A binder for this site on a bacterial YafQ family toxin, part of a type II toxin-antitoxin system, faces mixed chemistry. Aromatic and aliphatic side chains lie among lysines and glutamates on a largely helical surface, so covering the nonpolar atoms also means accommodating nearby charges.

The target sequence is: MLKPEFTGQFKKDYKRAVKRGCKPEKLEEVITLLCEEKPLPEKFRDHQLQNSRNYKGMRECHIEPDWLLIYRIEAERLVLELIRTGTHSDLF

The starting nanobody is: QVKLEESGGGSVQTGGSLRLTCAASGRTSSLQEMGWFRQAPGKEREFVSGIRLGSGTTGYADSVKGRFTISRDNAKNTVDLQMNSLKPEDTAIYYCAASAIPLGDFEEEHFSYWGQGTQVTVSS

The predicted pose of the binder on its target:
């Protein structure tokens, strides 16, 4: 079971998403699955960001088609690091 | 999902005490914060007290500081609100709330899970 860690920027991103009408339950479901180390269903299109200069070595999934979660797993610390969330244009 | 159940509400006289309990069940391992909100008739729901489940860090609305104490039991997945020195102004429906994201600002829109509420009535 991974322990989630939330960056300050992630918290700001999250507040913005909620203000725009995004439903927190959907993001919380994905975070829970990641903490339990379960594979995400295919609909979340989870993948590694191999060519990103800003997010090198991180993963991205889609909470909804234009609602992204960028995260990293620190396996040695058993930590799920929540990096960013928001639309593609917010994050790239 | 997470289900929250409040208990311990009731009627007391001014100066009395009550202890509310919120029990969380279901997928509770992801919960990071829990808290209490209240709504008096004709008023907006307002924050009362909150607690971060990992660290035990607490927060209180100014109107209840020194009178109310929030505590947690992570083994039982419960959060209690000890309410002392109750006033008629404390009369309200008290709601338990929970979130898997520890924002710490205790804004009601940042909580995903809510109980049905328990009535607290303080008579003069």
């Amino acid at each position: 079971m991974l322990k989630p860690e939330f960056t300050g920027q992630f918290k700001k991103d999250y507040k913005r998403a909620v203000k725009r009408g995004c439903k927190p339950e959907k993001l919380e479901e994905v975070i829970t699955l990641l903490c339990e180390e379960k594979p995400l269903p295919e609909k979340f299109r989870d993948h590694q960001l191999q060519n990103s200069r800003n997010y090198k070595g991180m993963r991205e999934c889609h909470i909804e088609p234009d609602w992204l979660l960028i995260y990293r797993i620190e396996a040695e610390r058993l930590v799920l690091e929540l990096i960013r969330t928001g639309t593609h244009s917010d994050l790239f | 999902q997470v289900k929250l159940e409040e208990s311990g509400g009731g009627s007391v006289q001014t100066g009395g005490s009550l202890r509310l309990t919120c029990a969380a069940s279901g997928r509770t391992s992801s919960l990071q914060e829990m808290g209490w909100f209240r709504q008096a008739p004709g008023k907006e729901r307002e924050f009362v007290s909150g607690i971060r489940l990992g660290s035990g860090t607490t927060g209180y609305a100014d109107s209840v500081k020194g009178r109310f104490t929030i505590s947690r039991d992570n083994a039982k997945n419960t959060v209690d609100l000890q309410m002392n020195s109750l006033k008629p102004e404390d009369t309200a429906i008290y709601y338990c709330a929970a979130s898997a994201i520890p924002l710490g600002d205790f804004e009601e829109e940042h909580f995903s899970y809510w109980g049905q509420g328990t009535q607290v009535t303080v008579s003069s």

All structures and outcomes here are computed predictions, not assay measurements. Residues are numbered sequentially along each chain, without an antibody numbering scheme. Each mutant is made from, and compared with, the best design so far, called the template. Mutations are always in the nanobody.

The first mutation is Glu109 to Arg, in CDR3, where the glutamate rests against the target's Val18. Predicted stability is essentially unchanged, and the template stays. The arginine only grazes Val18, suggesting that charge matters little here in this setting.

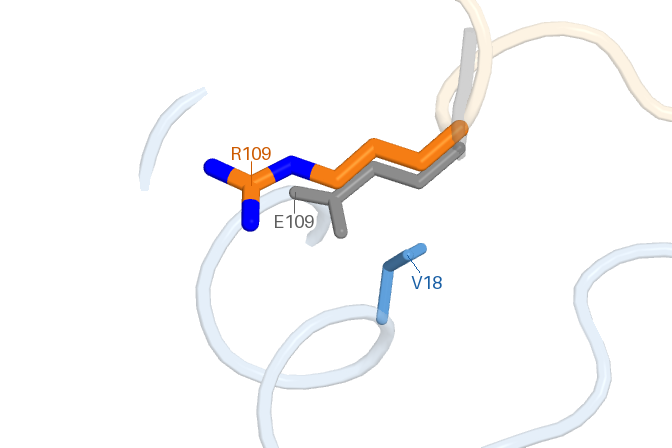
Glu109 to Arg beside Val18, with the old side chain gray, the new one orange and the target's residues blue. The close-ups each come from a single predicted structure, whose polar contacts are dashed; the discussion ignores those that don't recur across predictions.

His110 to Asp replaces a CDR3 ring lying against the target's Lys15 and Val18. This is predicted to destabilize the complex, and no reliable pose emerges. A short carboxylate probably covers their nonpolar atoms poorly.

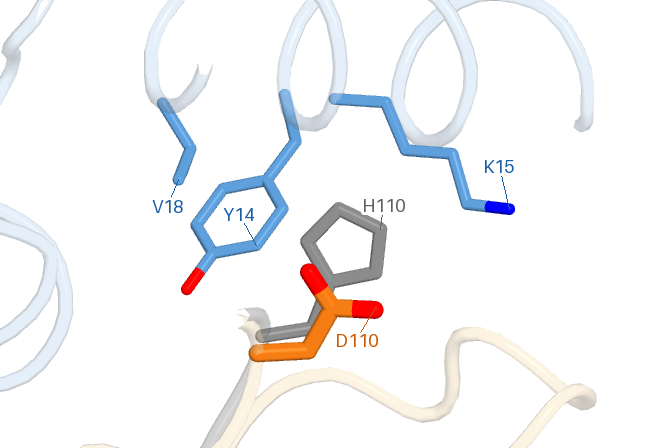
His110 to Asp, with the target's Tyr14, Lys15 and Val18.

The next mutant combines Asp105 to Lys with Ser112 to Glu, both in CDR3. The aspartate forms a salt bridge with the target's Lys15, and the serine hydrogen-bonds to its Glu28. Strong destabilization is predicted, with no trustworthy pose. Each mutation could set like charges together, but their effects cannot be separated.

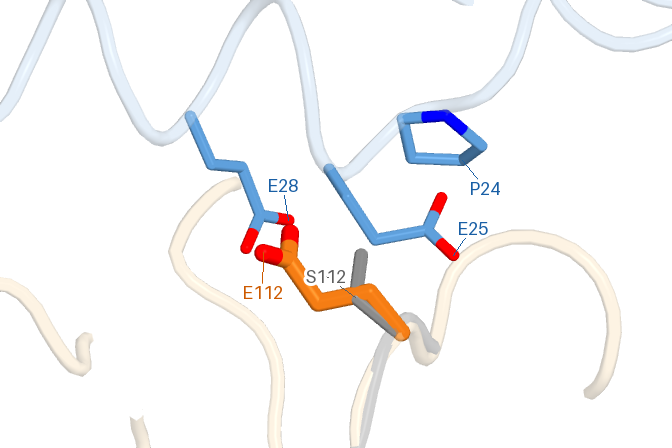
Ser112 to Glu, laid onto the template's pose, near the target's Pro24, Glu25 and Glu28.

Ala100 to Glu comes with Pro102 to Leu. In CDR3, the alanine touches the target's Glu28 and makes a backbone hydrogen bond to it, while the proline leans on the target's Phe6. The pair is predicted to destabilize the complex greatly, leaving its geometry uncertain. Repulsion from Glu28, loss of proline's rigidity, or both could be responsible.

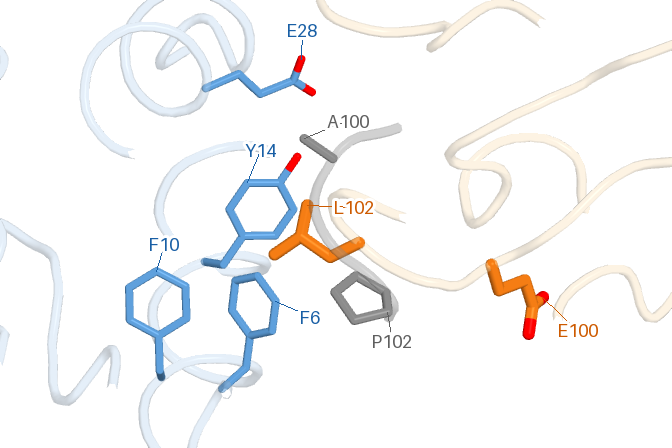
Ala100 to Glu and Pro102 to Leu, with the target's Phe6, Phe10, Tyr14 and Glu28.

Asp105 to Asn changes only the salt-bridge partner of the target's Lys15. The predicted complex is less stable and has no dependable pose. Asparagine keeps the shape but is neutral, which suggests that the charge matters.

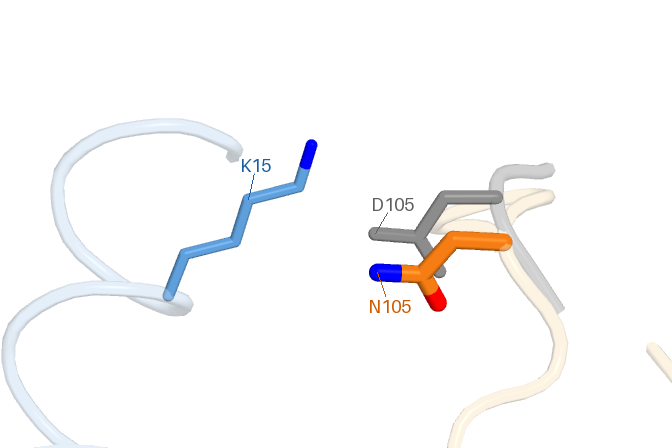
Asp105 to Asn beside the target's Lys15.

In CDR1, Ser29 to Arg alters a residue that just brushes the target's Met1. Predicted stability holds level, so the template is retained. Arginine lies more fully against Met1, but contact with a probably mobile chain end may be worth little.

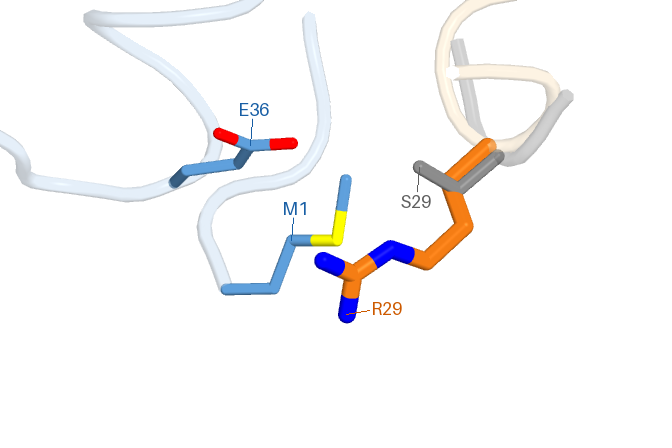
Ser29 to Arg, with the target's Met1 and Glu36.

Ile101 to Phe changes the CDR3 residue nestled among the target's Phe6, Tyr14, Leu27 and Glu28. The model predicts destabilization and cannot place the mutant with confidence. Both residues are hydrophobic, so the rigid, larger ring may simply fit badly.

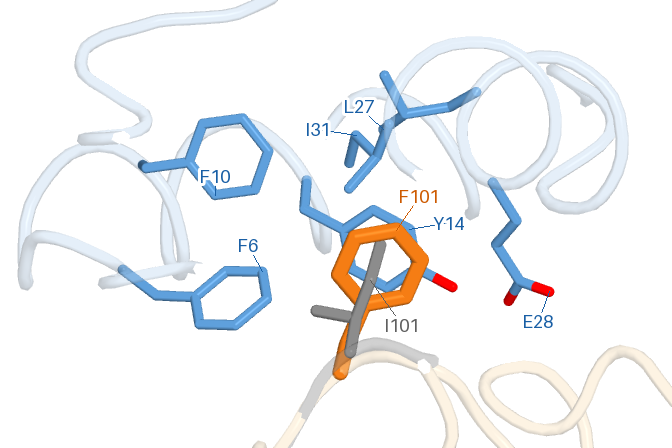
Ile101 to Phe among the target's Phe6, Phe10, Tyr14, Leu27, Glu28 and Ile31.

Ser30 to Asn, in CDR1, is paired with Pro102 to Val. The serine touches and hydrogen-bonds to the target's Thr32, and the proline meets its Phe6. Together they are predicted to destabilize the complex, and the pose is unresolved. Losing proline may again loosen the loop, though the asparagine could equally be responsible.

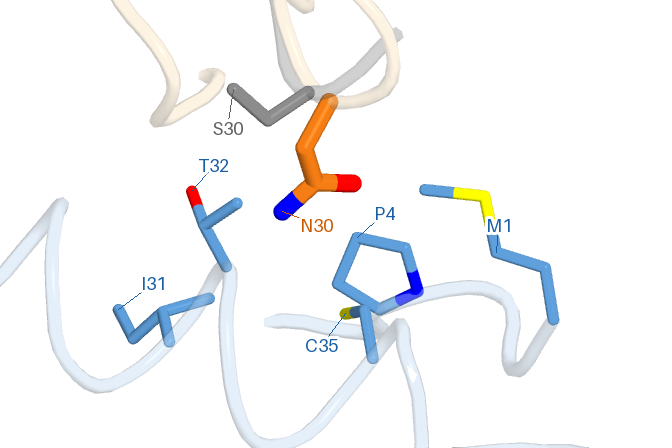
Ser30 to Asn, with the target's Met1, Pro4, Ile31, Thr32 and Cys35.

Asp105 to Leu puts a hydrocarbon in place of the acid paired with the target's Lys15. Predicted stability falls, again without a firm pose. Since asparagine also lowers it, the missing negative charge is the likeliest common cause.

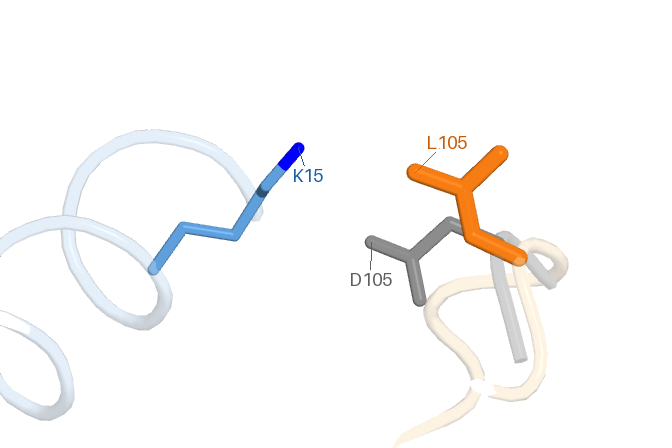
Asp105 to Leu beside the target's Lys15.

Ala100 to Lys and His110 to Tyr change the residues touching the target's Glu28 and its Lys15 and Val18, respectively. This mutant is predicted to stabilize the complex and becomes the template. Lys100 keeps the contact and backbone hydrogen bond with Glu28 and adds a hydrogen bond to the target's Thr32, against which the binder's Ser30 no longer packs. Tyr110 retains the histidine's partners. The new bond, the larger ring or both may help.

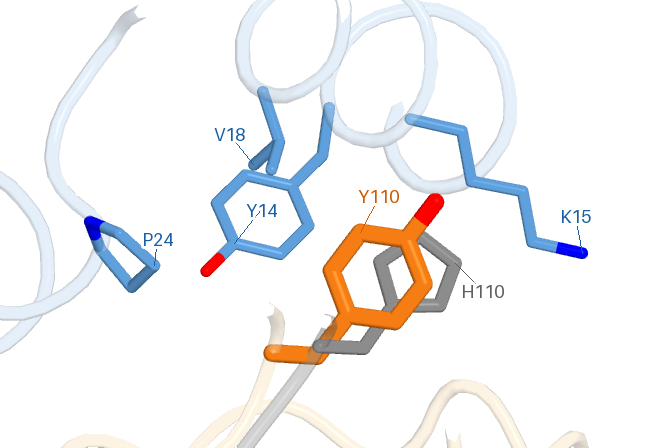
His110 to Tyr, with the target's Tyr14, Lys15, Val18 and Pro24.

Glu109 to Arg returns on this template, again replacing a contact with the target's Val18. Now it is predicted to stabilize the complex, and it is carried forward. The arginine lies against the target's Lys19 despite their like charges, so the contacts do not readily explain the gain. A mutation's effect can depend on its neighbors, perhaps Tyr110 here.

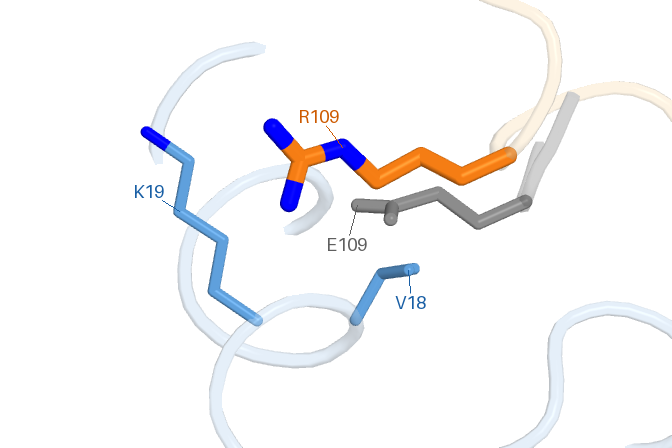
Glu109 to Arg, with the target's Val18 and Lys19.

Ser30 to Leu removes the hydroxyl that hydrogen-bonds to the target's Thr32. The prediction is a more stable complex, making this the template. Leucine reaches across the target's Met1, Pro4, Thr32 and Cys35, and burying this largely nonpolar patch plausibly outweighs the lost bond. The binder's Arg109 also settles against Val18 and loses its close charge encounter with Lys19.

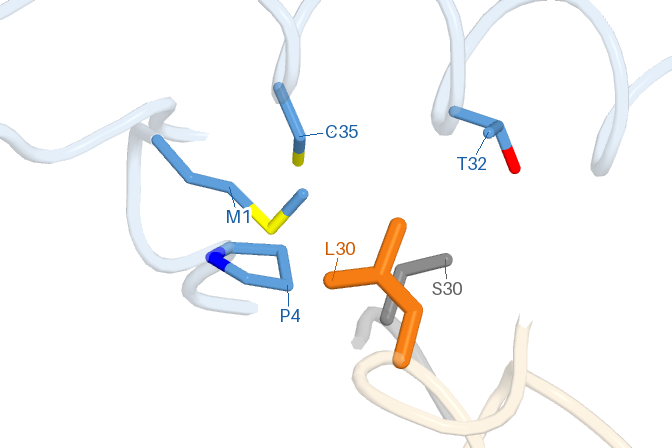
Ser30 to Leu among the target's Met1, Pro4, Thr32 and Cys35.

Thr58 to Ser trims a CDR2 residue with no persistent target contact. The complex is predicted to be about as stable, and the template stands. Serine makes no lasting contact either, so the methyl group is probably irrelevant to the interface.

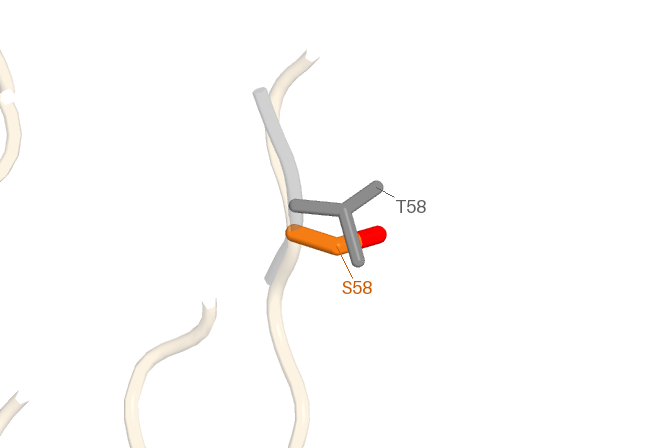
Thr58 to Ser, with no target residue close enough to draw.

Ser99 to Phe replaces a small CDR3 residue that hydrogen-bonds to the target's Glu28. It is predicted to destabilize the complex severely. The ring presses on Glu28 without that bond, and the binder's Ile101 loses contact with the target's Leu27, Glu28 and Ile31. Although the binder's Arg27 gains contact with Thr32, the added bulk seems to pry CDR3 from its seat.

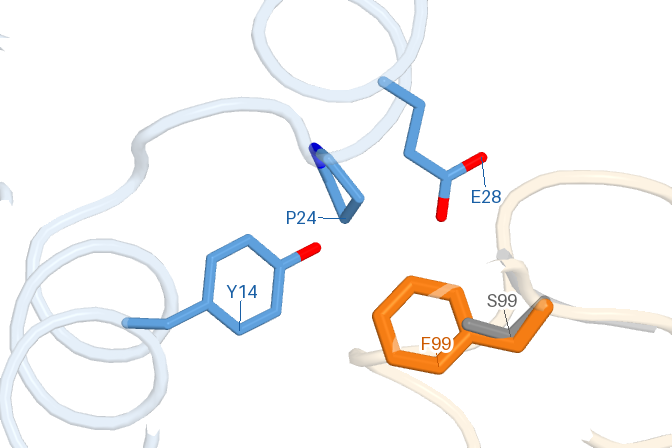
Ser99 to Phe, with the target's Tyr14, Pro24 and Glu28.

Tyr110 to Asp exchanges the ring covering the target's Lys15 and Val18 for an acid. Predicted stability drops sharply. Asp110 forms a salt bridge with Lys15, but the ring's packing disappears, as does a backbone hydrogen bond between the binder's Pro102 and the target's Lys11. As with His110 to Asp, charge appears to be a poor substitute for coverage.

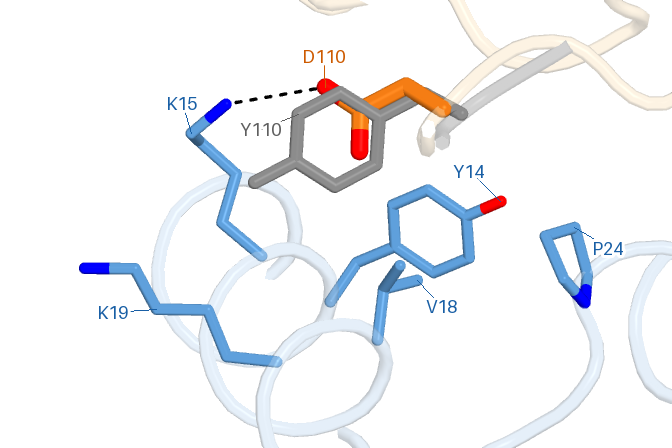
Tyr110 to Asp, with the target's Tyr14, Lys15, Val18, Lys19 and Pro24.

Gln32 to Ile, in CDR1, accompanies Tyr110 to Ile. The glutamine rests on the target's Phe6, and the tyrosine on its Lys15 and Val18. A large destabilization is predicted. Ile32 scarcely reaches Phe6, Ile110 only skims the target's Tyr14, Pro24 and Glu28, and the Pro102 backbone bond is again lost. Hydrophobicity without reach seems insufficient, though either mutation could dominate.

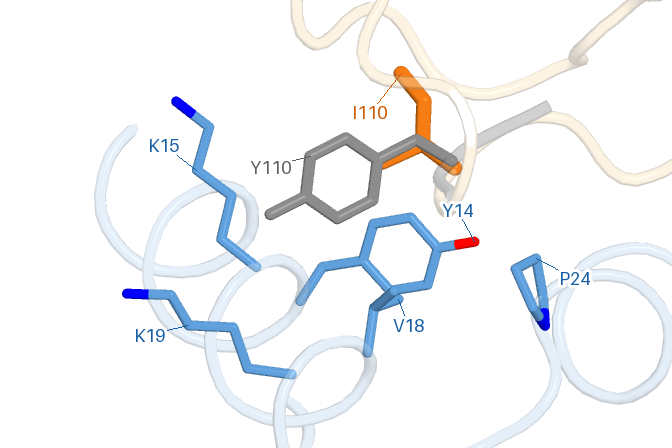
Tyr110 to Ile, with the target's Tyr14, Lys15, Val18, Lys19 and Pro24.

Leu103 to Gly deletes a CDR3 side chain lying against the target's Lys11, Tyr14 and Lys15. This mutation is predicted to stabilize the complex and is kept. Glycine makes only faint contact with the lysines, but the binder's Tyr110 now meets Tyr14 and hydrogen-bonds to the Lys15 backbone. Removing leucine may let the ring seat better. The Pro102 backbone bond disappears here too, so it seems dispensable.

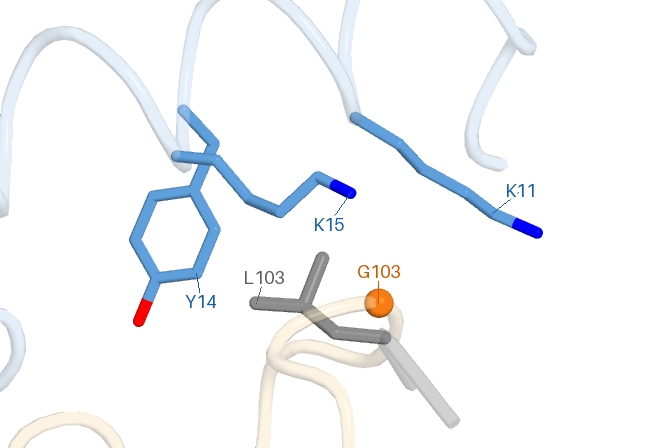
Leu103 to Gly, with the target's Lys11, Tyr14 and Lys15.

That mutant is the best design overall, carrying Ser30 to Leu, Ala100 to Lys, Leu103 to Gly, Glu109 to Arg and His110 to Tyr. Its interface is modelled confidently, and its complex is predicted to be far more stable than the starting one.

Its sequence is: QVKLEESGGGSVQTGGSLRLTCAASGRTSLLQEMGWFRQAPGKEREFVSGIRLGSGTTGYADSVKGRFTISRDNAKNTVDLQMNSLKPEDTAIYYCAASKIPGGDFEERYFSYWGQGTQVTVSS

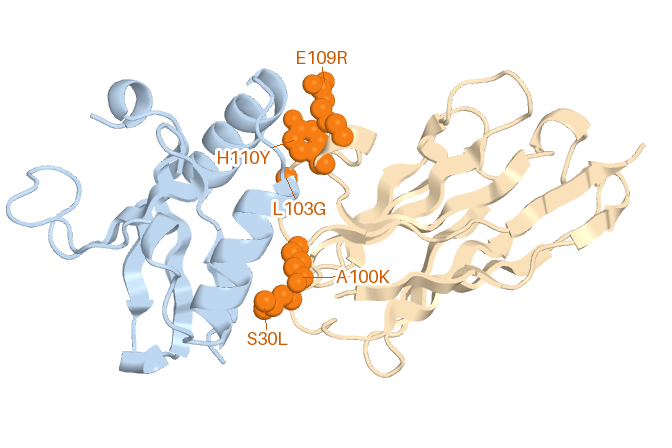
The whole final complex, with the target pale blue, the binder pale orange and the side chains that differ from the start as orange spheres.

For this target, the predictions favor an interface carried mainly by CDR3. The binder's Ile101 fills the hollow formed by the target's Phe6, Tyr14, Leu27 and Ile31, with Pro102 and Gln32 also against Phe6. The target's Glu28 is served by serines at 99 and 112 and by Lys100, while its Lys15 calls for an acid at 105. An aromatic ring at 110 covers Tyr14, Lys15 and Val18, apparently helped by glycine at 103, and arginine suits 109 in the later template. In CDR1, leucine at 30 covers the target's Pro4, Thr32 and Cys35, and Arg27 pairs with its Glu36.

The predictions disfavor phenylalanine at 99 or 101, a neutral residue at 105 and aspartate at 110. More tentatively, because the evidence comes from paired mutations, they argue against replacing Pro102 or placing acids beside the target's Glu28.